# Side chains at the interface of a minibinder and a bacterial asparaginase

The target was a bacterial asparaginase, possibly a single domain of it.

Target sequence: MAQENVQVPITGKIISVNVKAGDAVQEGDIICILESMKMENPILAPTGGTIAQIGVVADQTVKPGDTIAVIEYE

Starting minibinder sequence: SLRAEYERELARLKAESRRSFFRLLRRFFRLRRAGASPEAIQRALDEMLRNAQEVERKHQRLTERYRRRAAQ

A model of the two together, with the target as the first chain:
């Protein structure tokens, strides 16, 4: 079983977290909304699979490299 | 109206920003899955930062133009 570590790509604030551990996702599903420089950026699942863990919460300030979610896929 | 025009232009900027962000995010993840070098990964992150900064500058210019016109 492979894992995809969905990382924060730019500094910002988490507005909402749209998935929970255990959720099945498809490529393109919204994982969270990241506000960066006053723009809301949906962070999309880069692959389908199951959310193994969530590393962020709403209102959290984040920086590049922080883990948003880990997706397990086949 | 001036406000309606501003809101339409802001909506267009947000849509453009979302599209460019998704393109860069997909490229970042593709590079990571392919085992790209740390240098290539850093360049991809730097491009995402530059894109975000450019979008912020565009947003600031749009808002300033609106305020200036509203004051005339």
């Amino acid at each position: 079983m492979a894992q995809e570590n969905v990382q924060v790509p730019i500094t910002g604030k988490i507005i909402s977290v749209n998935v929970k551990a255990g959720d099945a996702v498809q490529e393109g599903d919204i994982i969270c909304i990241l506000e960066s420089m006053k723009m809301e950026n949906p962070i999309l699942a880069p692959t389908g699979g199951t959310i193994a863990q969530i590393g962020v919460v709403a209102d959290q300030t984040v920086k590049p490299g922080d883990t948003i979610a880990v997706i397990e896929y086949e | 109206s001036l406000r309606a025009e501003y809101e339409r232009e802001l909506a267009r900027l947000k849509a453009e920003s979302r599209r460019s962000f998704f393109r860069l995010l997909r490229r970042f993840f593709r590079l990571r899955r392919a085992g790209a070098s740390p240098e290539a990964i850093q360049r991809a992150l730097d491009e995402m930062l530059r894109n975000a900064q450019e979008v912020e500058r565009k947003h600031q210019r749009l808002t300033e133009r609106y305020r200036r016109r509203a004051a005339q």

All structures and binding outcomes described here were computed, not measured.

## Along the binder's helices

The first mutant carried Ser17Thr, in helix 1 of the binder. Its parent, the starting design, could not be placed reliably on the target, so the serine had no assignable contacts. Predicted affinity was lower, and the mutation was dropped. The mutant's placement was also uncertain. Threonine branches at its beta carbon, which may have suited this helical site poorly.

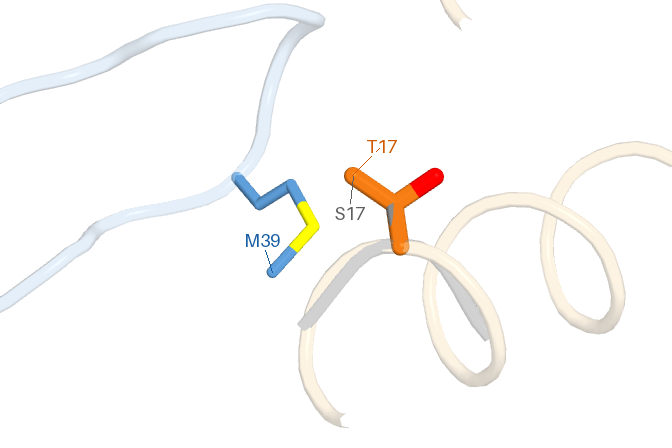
Ser17Thr near target Met39, with the old binder laid onto the new pose, the old side chain gray, the new one orange and target residues blue. Each close-up shows one of several predicted models, with close polar atoms joined by dashes; the text counts only contacts that most of the models share.

Arg18Lys exchanged one positive side chain of helix 1 for another, at a site whose partners were unknown. The mutant had lower predicted affinity, so arginine stayed. Lysine keeps the charge but offers fewer hydrogen-bond donors, though without a dependable complex the loss could not be traced to any contact.

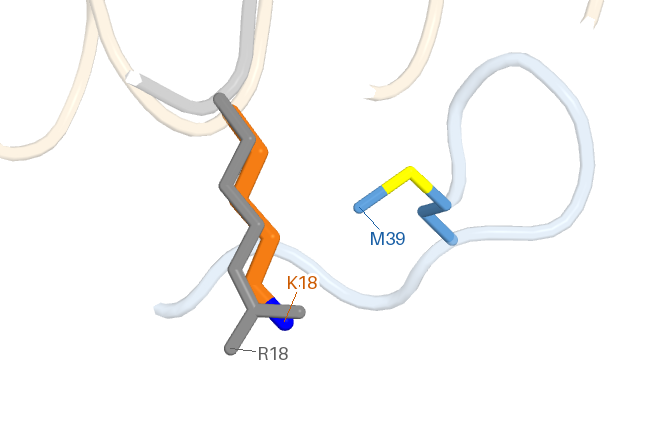
Arg18Lys near target Met39, with the old binder laid onto the new pose.

Phe22Trp enlarged an aromatic residue of helix 1 whose contacts were likewise undefined. Predicted affinity was about the same, and the parent was retained. The larger ring did not settle the binder into a clear position.

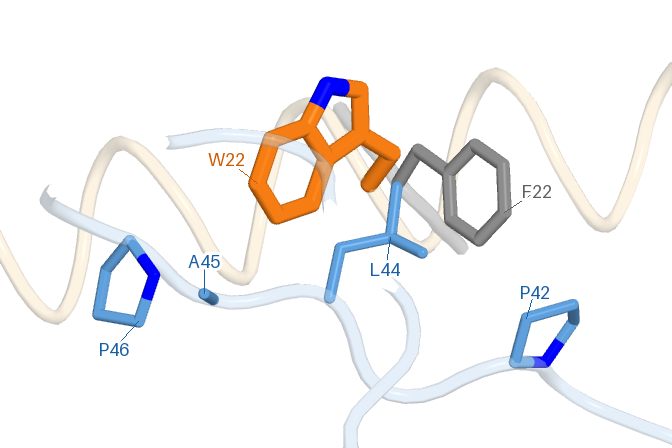
Phe22Trp with target Pro42, Leu44, Ala45 and Pro46.

Two turns along, Phe29Ile replaced another ring of unknown contacts with a branched aliphatic side chain. This lowered predicted affinity and was set aside. The complex remained unresolved and offered no explanation.

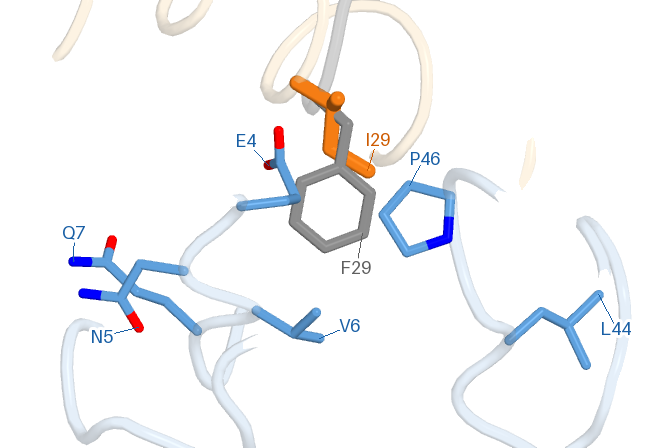
Phe29Ile with target residues including Val6, Gln7, Leu44 and Pro46.

In helix 2, His59Met put a flexible, nonpolar chain in place of a polar ring with no established partners. Computed affinity came out lower, and histidine was kept. Neither design had a trustworthy placement, so the cause stayed open.

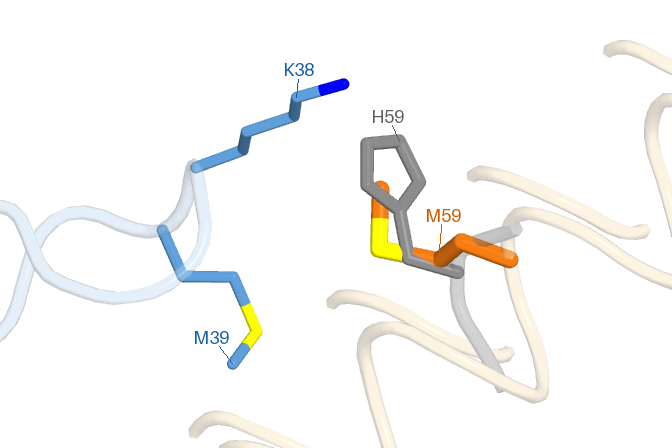
His59Met beside target Lys38 and Met39.

Arg33Tyr traded a positive charge for an aromatic ring late in helix 1, where the arginine's contacts could not be read. The mutant fell below the parent in predicted affinity and was discarded. Losing the charge may have mattered, but the mutant's structure was too uncertain to show it.

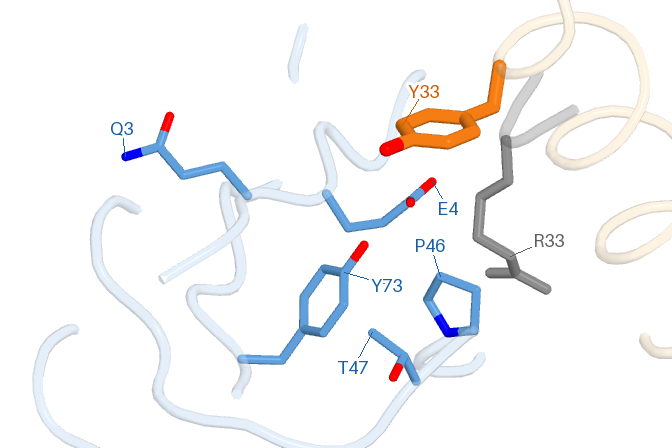
Arg33Tyr with target Gln3, Glu4, Pro46, Thr47 and Tyr73.

Arg32Gln replaced the neighboring arginine, also without defined contacts, with a shorter, neutral amide. Predicted affinity was higher, and this mutant became the parent. The binder now had a credible position on the target, with its Gln32 hydrogen-bonded to Gln7 in a target strand. Two glutamines can pair because each both donates and accepts hydrogen bonds, and this pairing plausibly helped to locate the helix.

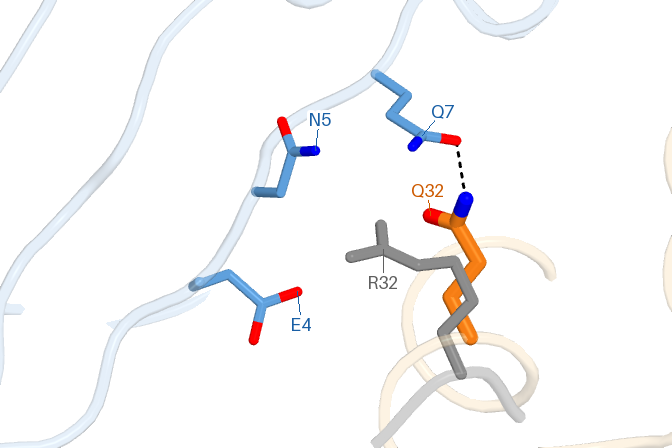
Arg32Gln with target Glu4, Asn5 and Gln7.

Phe21Gln introduced the same amide in the middle of helix 1, where the phenylalanine lay against target Ile10, Asn41 and Ile43. Predicted affinity was far lower, so phenylalanine remained. The mutant no longer had a reliable placement. The ring probably covered a hydrophobic patch formed by the two isoleucines, a job for which a smaller, polar side chain is poorly suited.

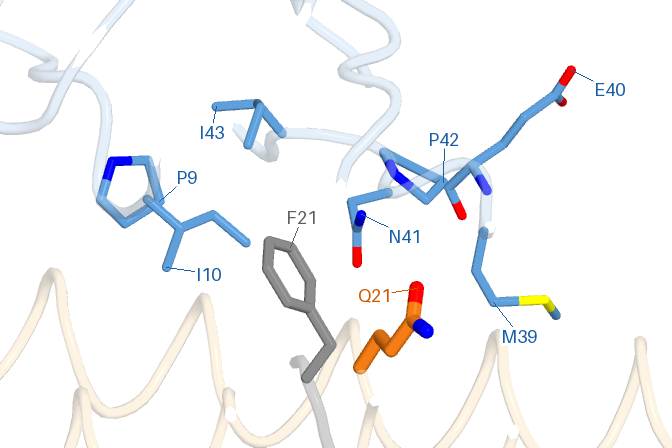
Phe21Gln with target residues including Pro9, Ile10, Asn41 and Ile43.

## The target loop around Met37 and Met39

Ala52Met lengthened a helix 2 residue that only grazed target Ile10 and Met37. The result was lower predicted affinity, and alanine was retained. The methionine made fuller contact with both target residues, but binder Phe22 lost its contact with target Pro42. The added bulk may have shifted the binder, so that filling space under one helix cost packing under the other.

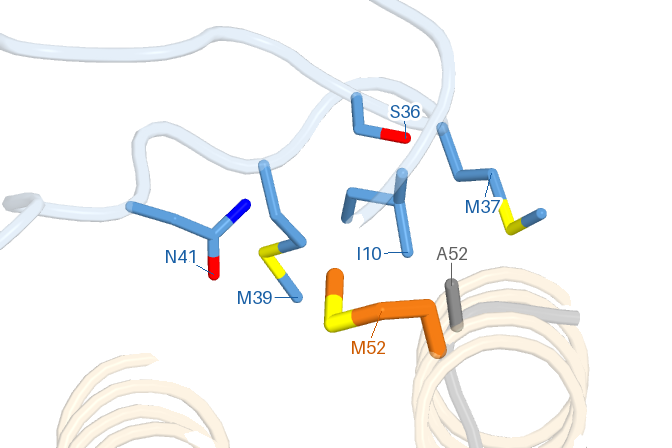
Ala52Met with target Ile10, Ser36, Met37, Met39 and Asn41.

His59Trp returned to the helix 2 histidine, which in this parent rested on target Met39. Predicted affinity was essentially unchanged, and the mutation was not adopted. Tryptophan reached target Lys38 as well as Met39, so a wider footprint did not by itself bring a benefit. Methionine's poorer result here could mean that a ring fits better, although it was tried in a different parent.

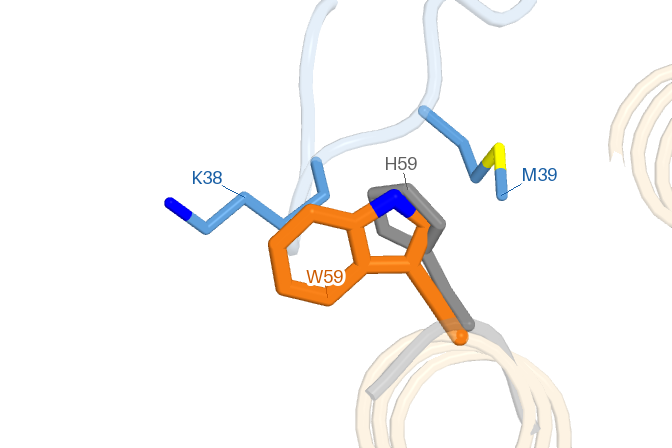
His59Trp beside target Lys38 and Met39.

Binder Glu56 lay along target Met37, and Glu56Asn both shortened it and removed its charge. The mutant was rejected with much lower predicted affinity. Its position on the target became uncertain. Glutamate's extra methylene may have been needed to reach the methionine, and asparagine is also less favorable in helices, but this mutant could not separate those effects from charge.

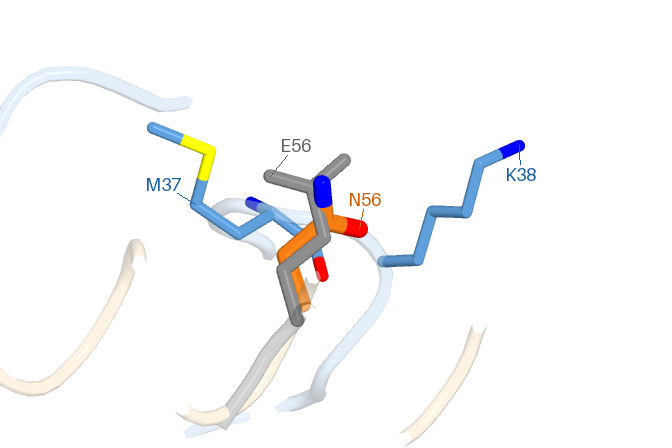
Glu56Asn beside target Met37 and Lys38.

Leu13Phe placed an aromatic ring where a leucine of helix 1 touched target Met39. Modelled affinity dropped, and leucine stayed. No dependable contacts could be assigned to the mutant. Since both residues are hydrophobic, shape was the likelier problem: a broad, rigid ring may not have fitted where leucine did.

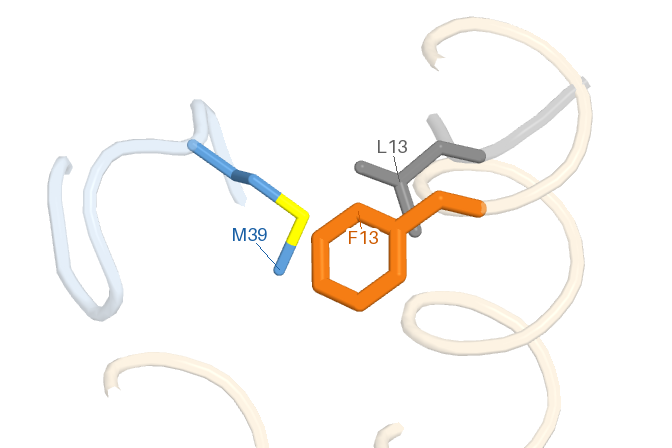
Leu13Phe beside target Met39.

From helix 2, binder Val55 also met target Met39, and Val55Glu made this small hydrophobic residue longer and negatively charged. Predicted affinity fell far below that of the parent, which was kept. The complex lost its defined arrangement. A carboxylate pressed against methionine would give up water without gaining a good polar partner, which probably explains the penalty.

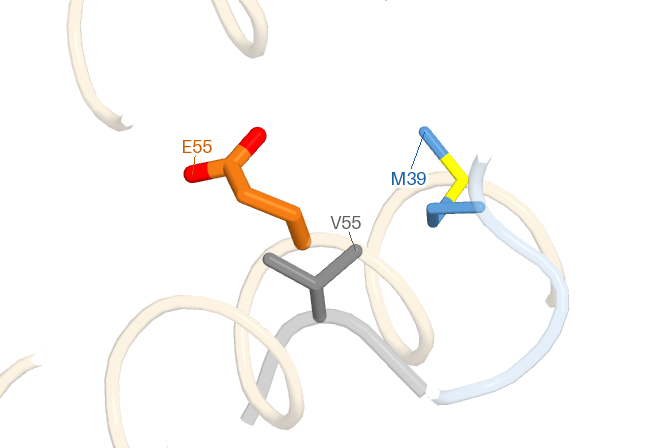
Val55Glu beside target Met39.

## The target's strands and their flanking prolines

Phe29Gln put an amide in place of a helix 1 ring that contacted target Val6 and Pro46. Predicted affinity was far higher, and the mutation joined Arg32Gln in the new parent. Gln29 kept the Pro46 contact and formed a hydrogen bond to the backbone of target Leu44. Elsewhere, binder Leu25 gained contact with target Leu44, and binder Arg33 with target Glu4.

A strand can leave backbone groups exposed, and glutamine probably supplied a partner that phenylalanine could not. The earlier isoleucine at this position could not form such a bond either. The same exchange had been very costly at binder position 21, so its value evidently depended on the surface opposite.

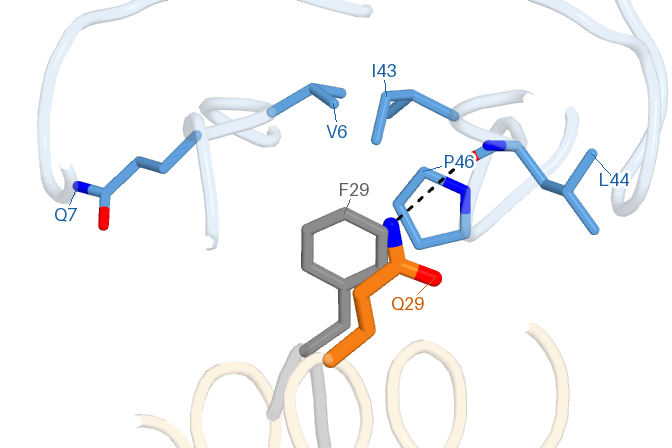
Phe29Gln with target Val6, Gln7, Ile43, Leu44 and Pro46.

Phe21Tyr added a hydroxyl to the binder ring that now sat against target Asn41 and Ile43. Affinity was predicted to be lower, and the parent stood. Tyrosine kept Asn41, contacted target Pro42 and hydrogen-bonded to its backbone, but left Ile43. Binder Gln32 gained packing with target Gln7, as did binder Met48 with target Ile10. However, binder Leu25 lost target Ile43, and binder Leu13 and His59 both lost target Met39. Accommodating the hydroxyl apparently shifted the interface, sacrificing hydrophobic packing worth more than the new bond.

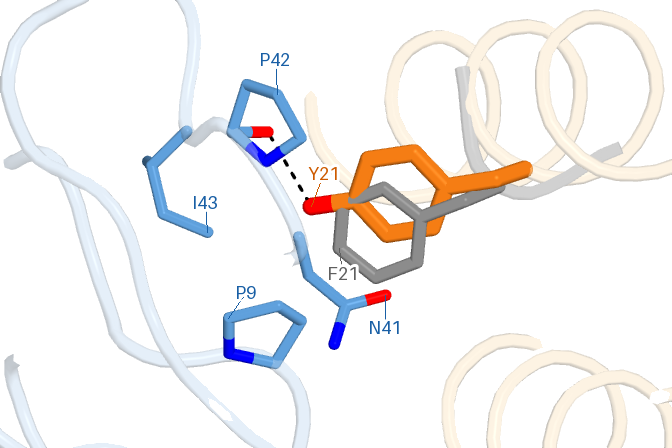
Phe21Tyr with target Pro9, Asn41, Pro42 and Ile43.

Arg18Gln shortened and neutralized a binder side chain that leaned on target Pro42. There was little change in predicted affinity, and arginine was carried forward. Glutamine only brushed the proline, suggesting that neither close contact nor positive charge was essential here. These contacts did not explain why lysine had fared worse in the starting design.

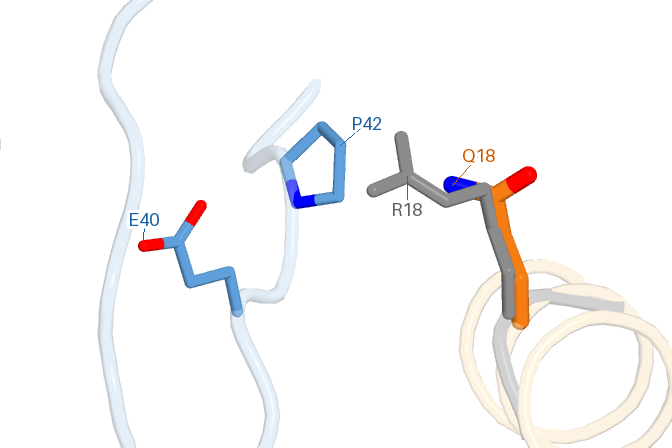
Arg18Gln beside target Glu40 and Pro42.

Phe22Ile substituted a smaller, branched side chain for the binder ring lying over target Pro42 and Leu44. Predicted affinity rose, making this mutant the parent. Isoleucine held both contacts, while neighboring binder Phe21 gained contacts with target Ile10 and Pro42. Less bulk at position 22 may have let the helix seat more closely, which would also fit the earlier lack of benefit from tryptophan.

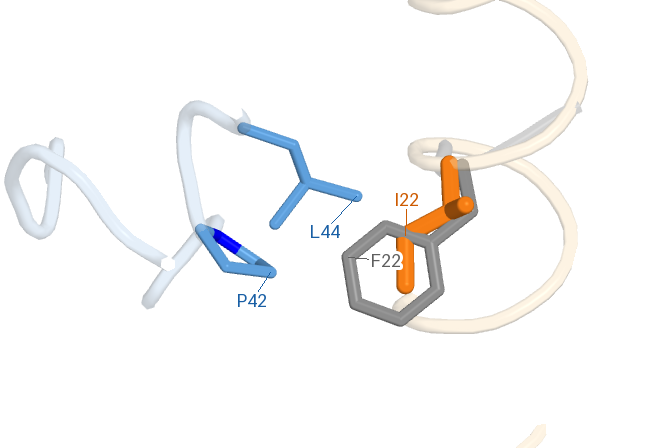
Phe22Ile beside target Pro42 and Leu44.

Phe28Leu trimmed another helix 1 ring, this one in contact with target Pro9. The mutant and the parent had similar predicted affinity, so phenylalanine was left in place. Leucine maintained the contact, and binder Leu25 now reached Pro9 too. Nonpolar cover for this proline seemed sufficient, whether aromatic or aliphatic.

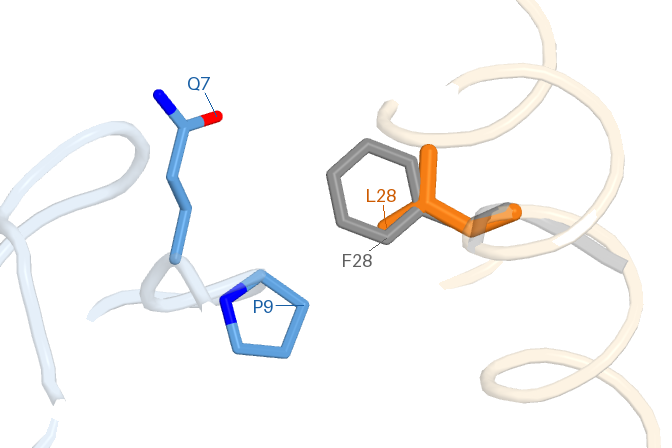
Phe28Leu beside target Gln7 and Pro9.

## The interface as a whole

The best design of the series combined Phe22Ile, Phe29Gln and Arg32Gln. Its predicted affinity was far higher than that of the starting design, and its interface was modelled with confidence.

Final sequence: SLRAEYERELARLKAESRRSFIRLLRRFQRLQRAGASPEAIQRALDEMLRNAQEVERKHQRLTERYRRRAAQ

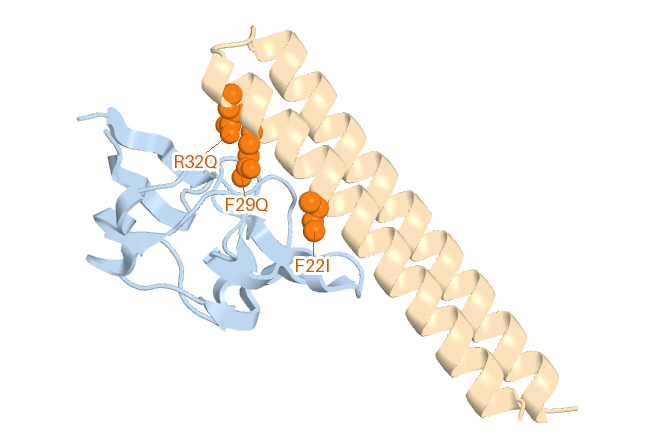
The whole final complex, with the target pale blue, the binder pale orange and the side chains that differ from the start as orange spheres.

The predictions favored a hydrophobic center over target Pro9, Ile10 and the stretch from Asn41 to Leu44, covered chiefly by binder positions 21, 22 and 25. Phenylalanine was preferred to glutamine or tyrosine at 21, and compact isoleucine to phenylalanine at 22. Either phenylalanine or leucine served at 28, which shared target Pro9 with binder Leu45 and Met48.

At the target's methionine loop, the predictions favored aliphatic Leu13 and Val55 against Met39, with histidine or tryptophan at binder position 59, and glutamate over asparagine at 56 against Met37. Toward the other end of the interface, they favored neutral amides: binder Gln29 for the backbone of target Leu44, and binder Gln32 for target Gln7. Beside these, binder Arg33 formed a salt bridge with target Glu4 in the final model.

The changes to avoid, by these predictions, were polar groups at binder positions 21 and 55, extra bulk at 13 and 52, and new contacts that came at the expense of existing hydrophobic packing.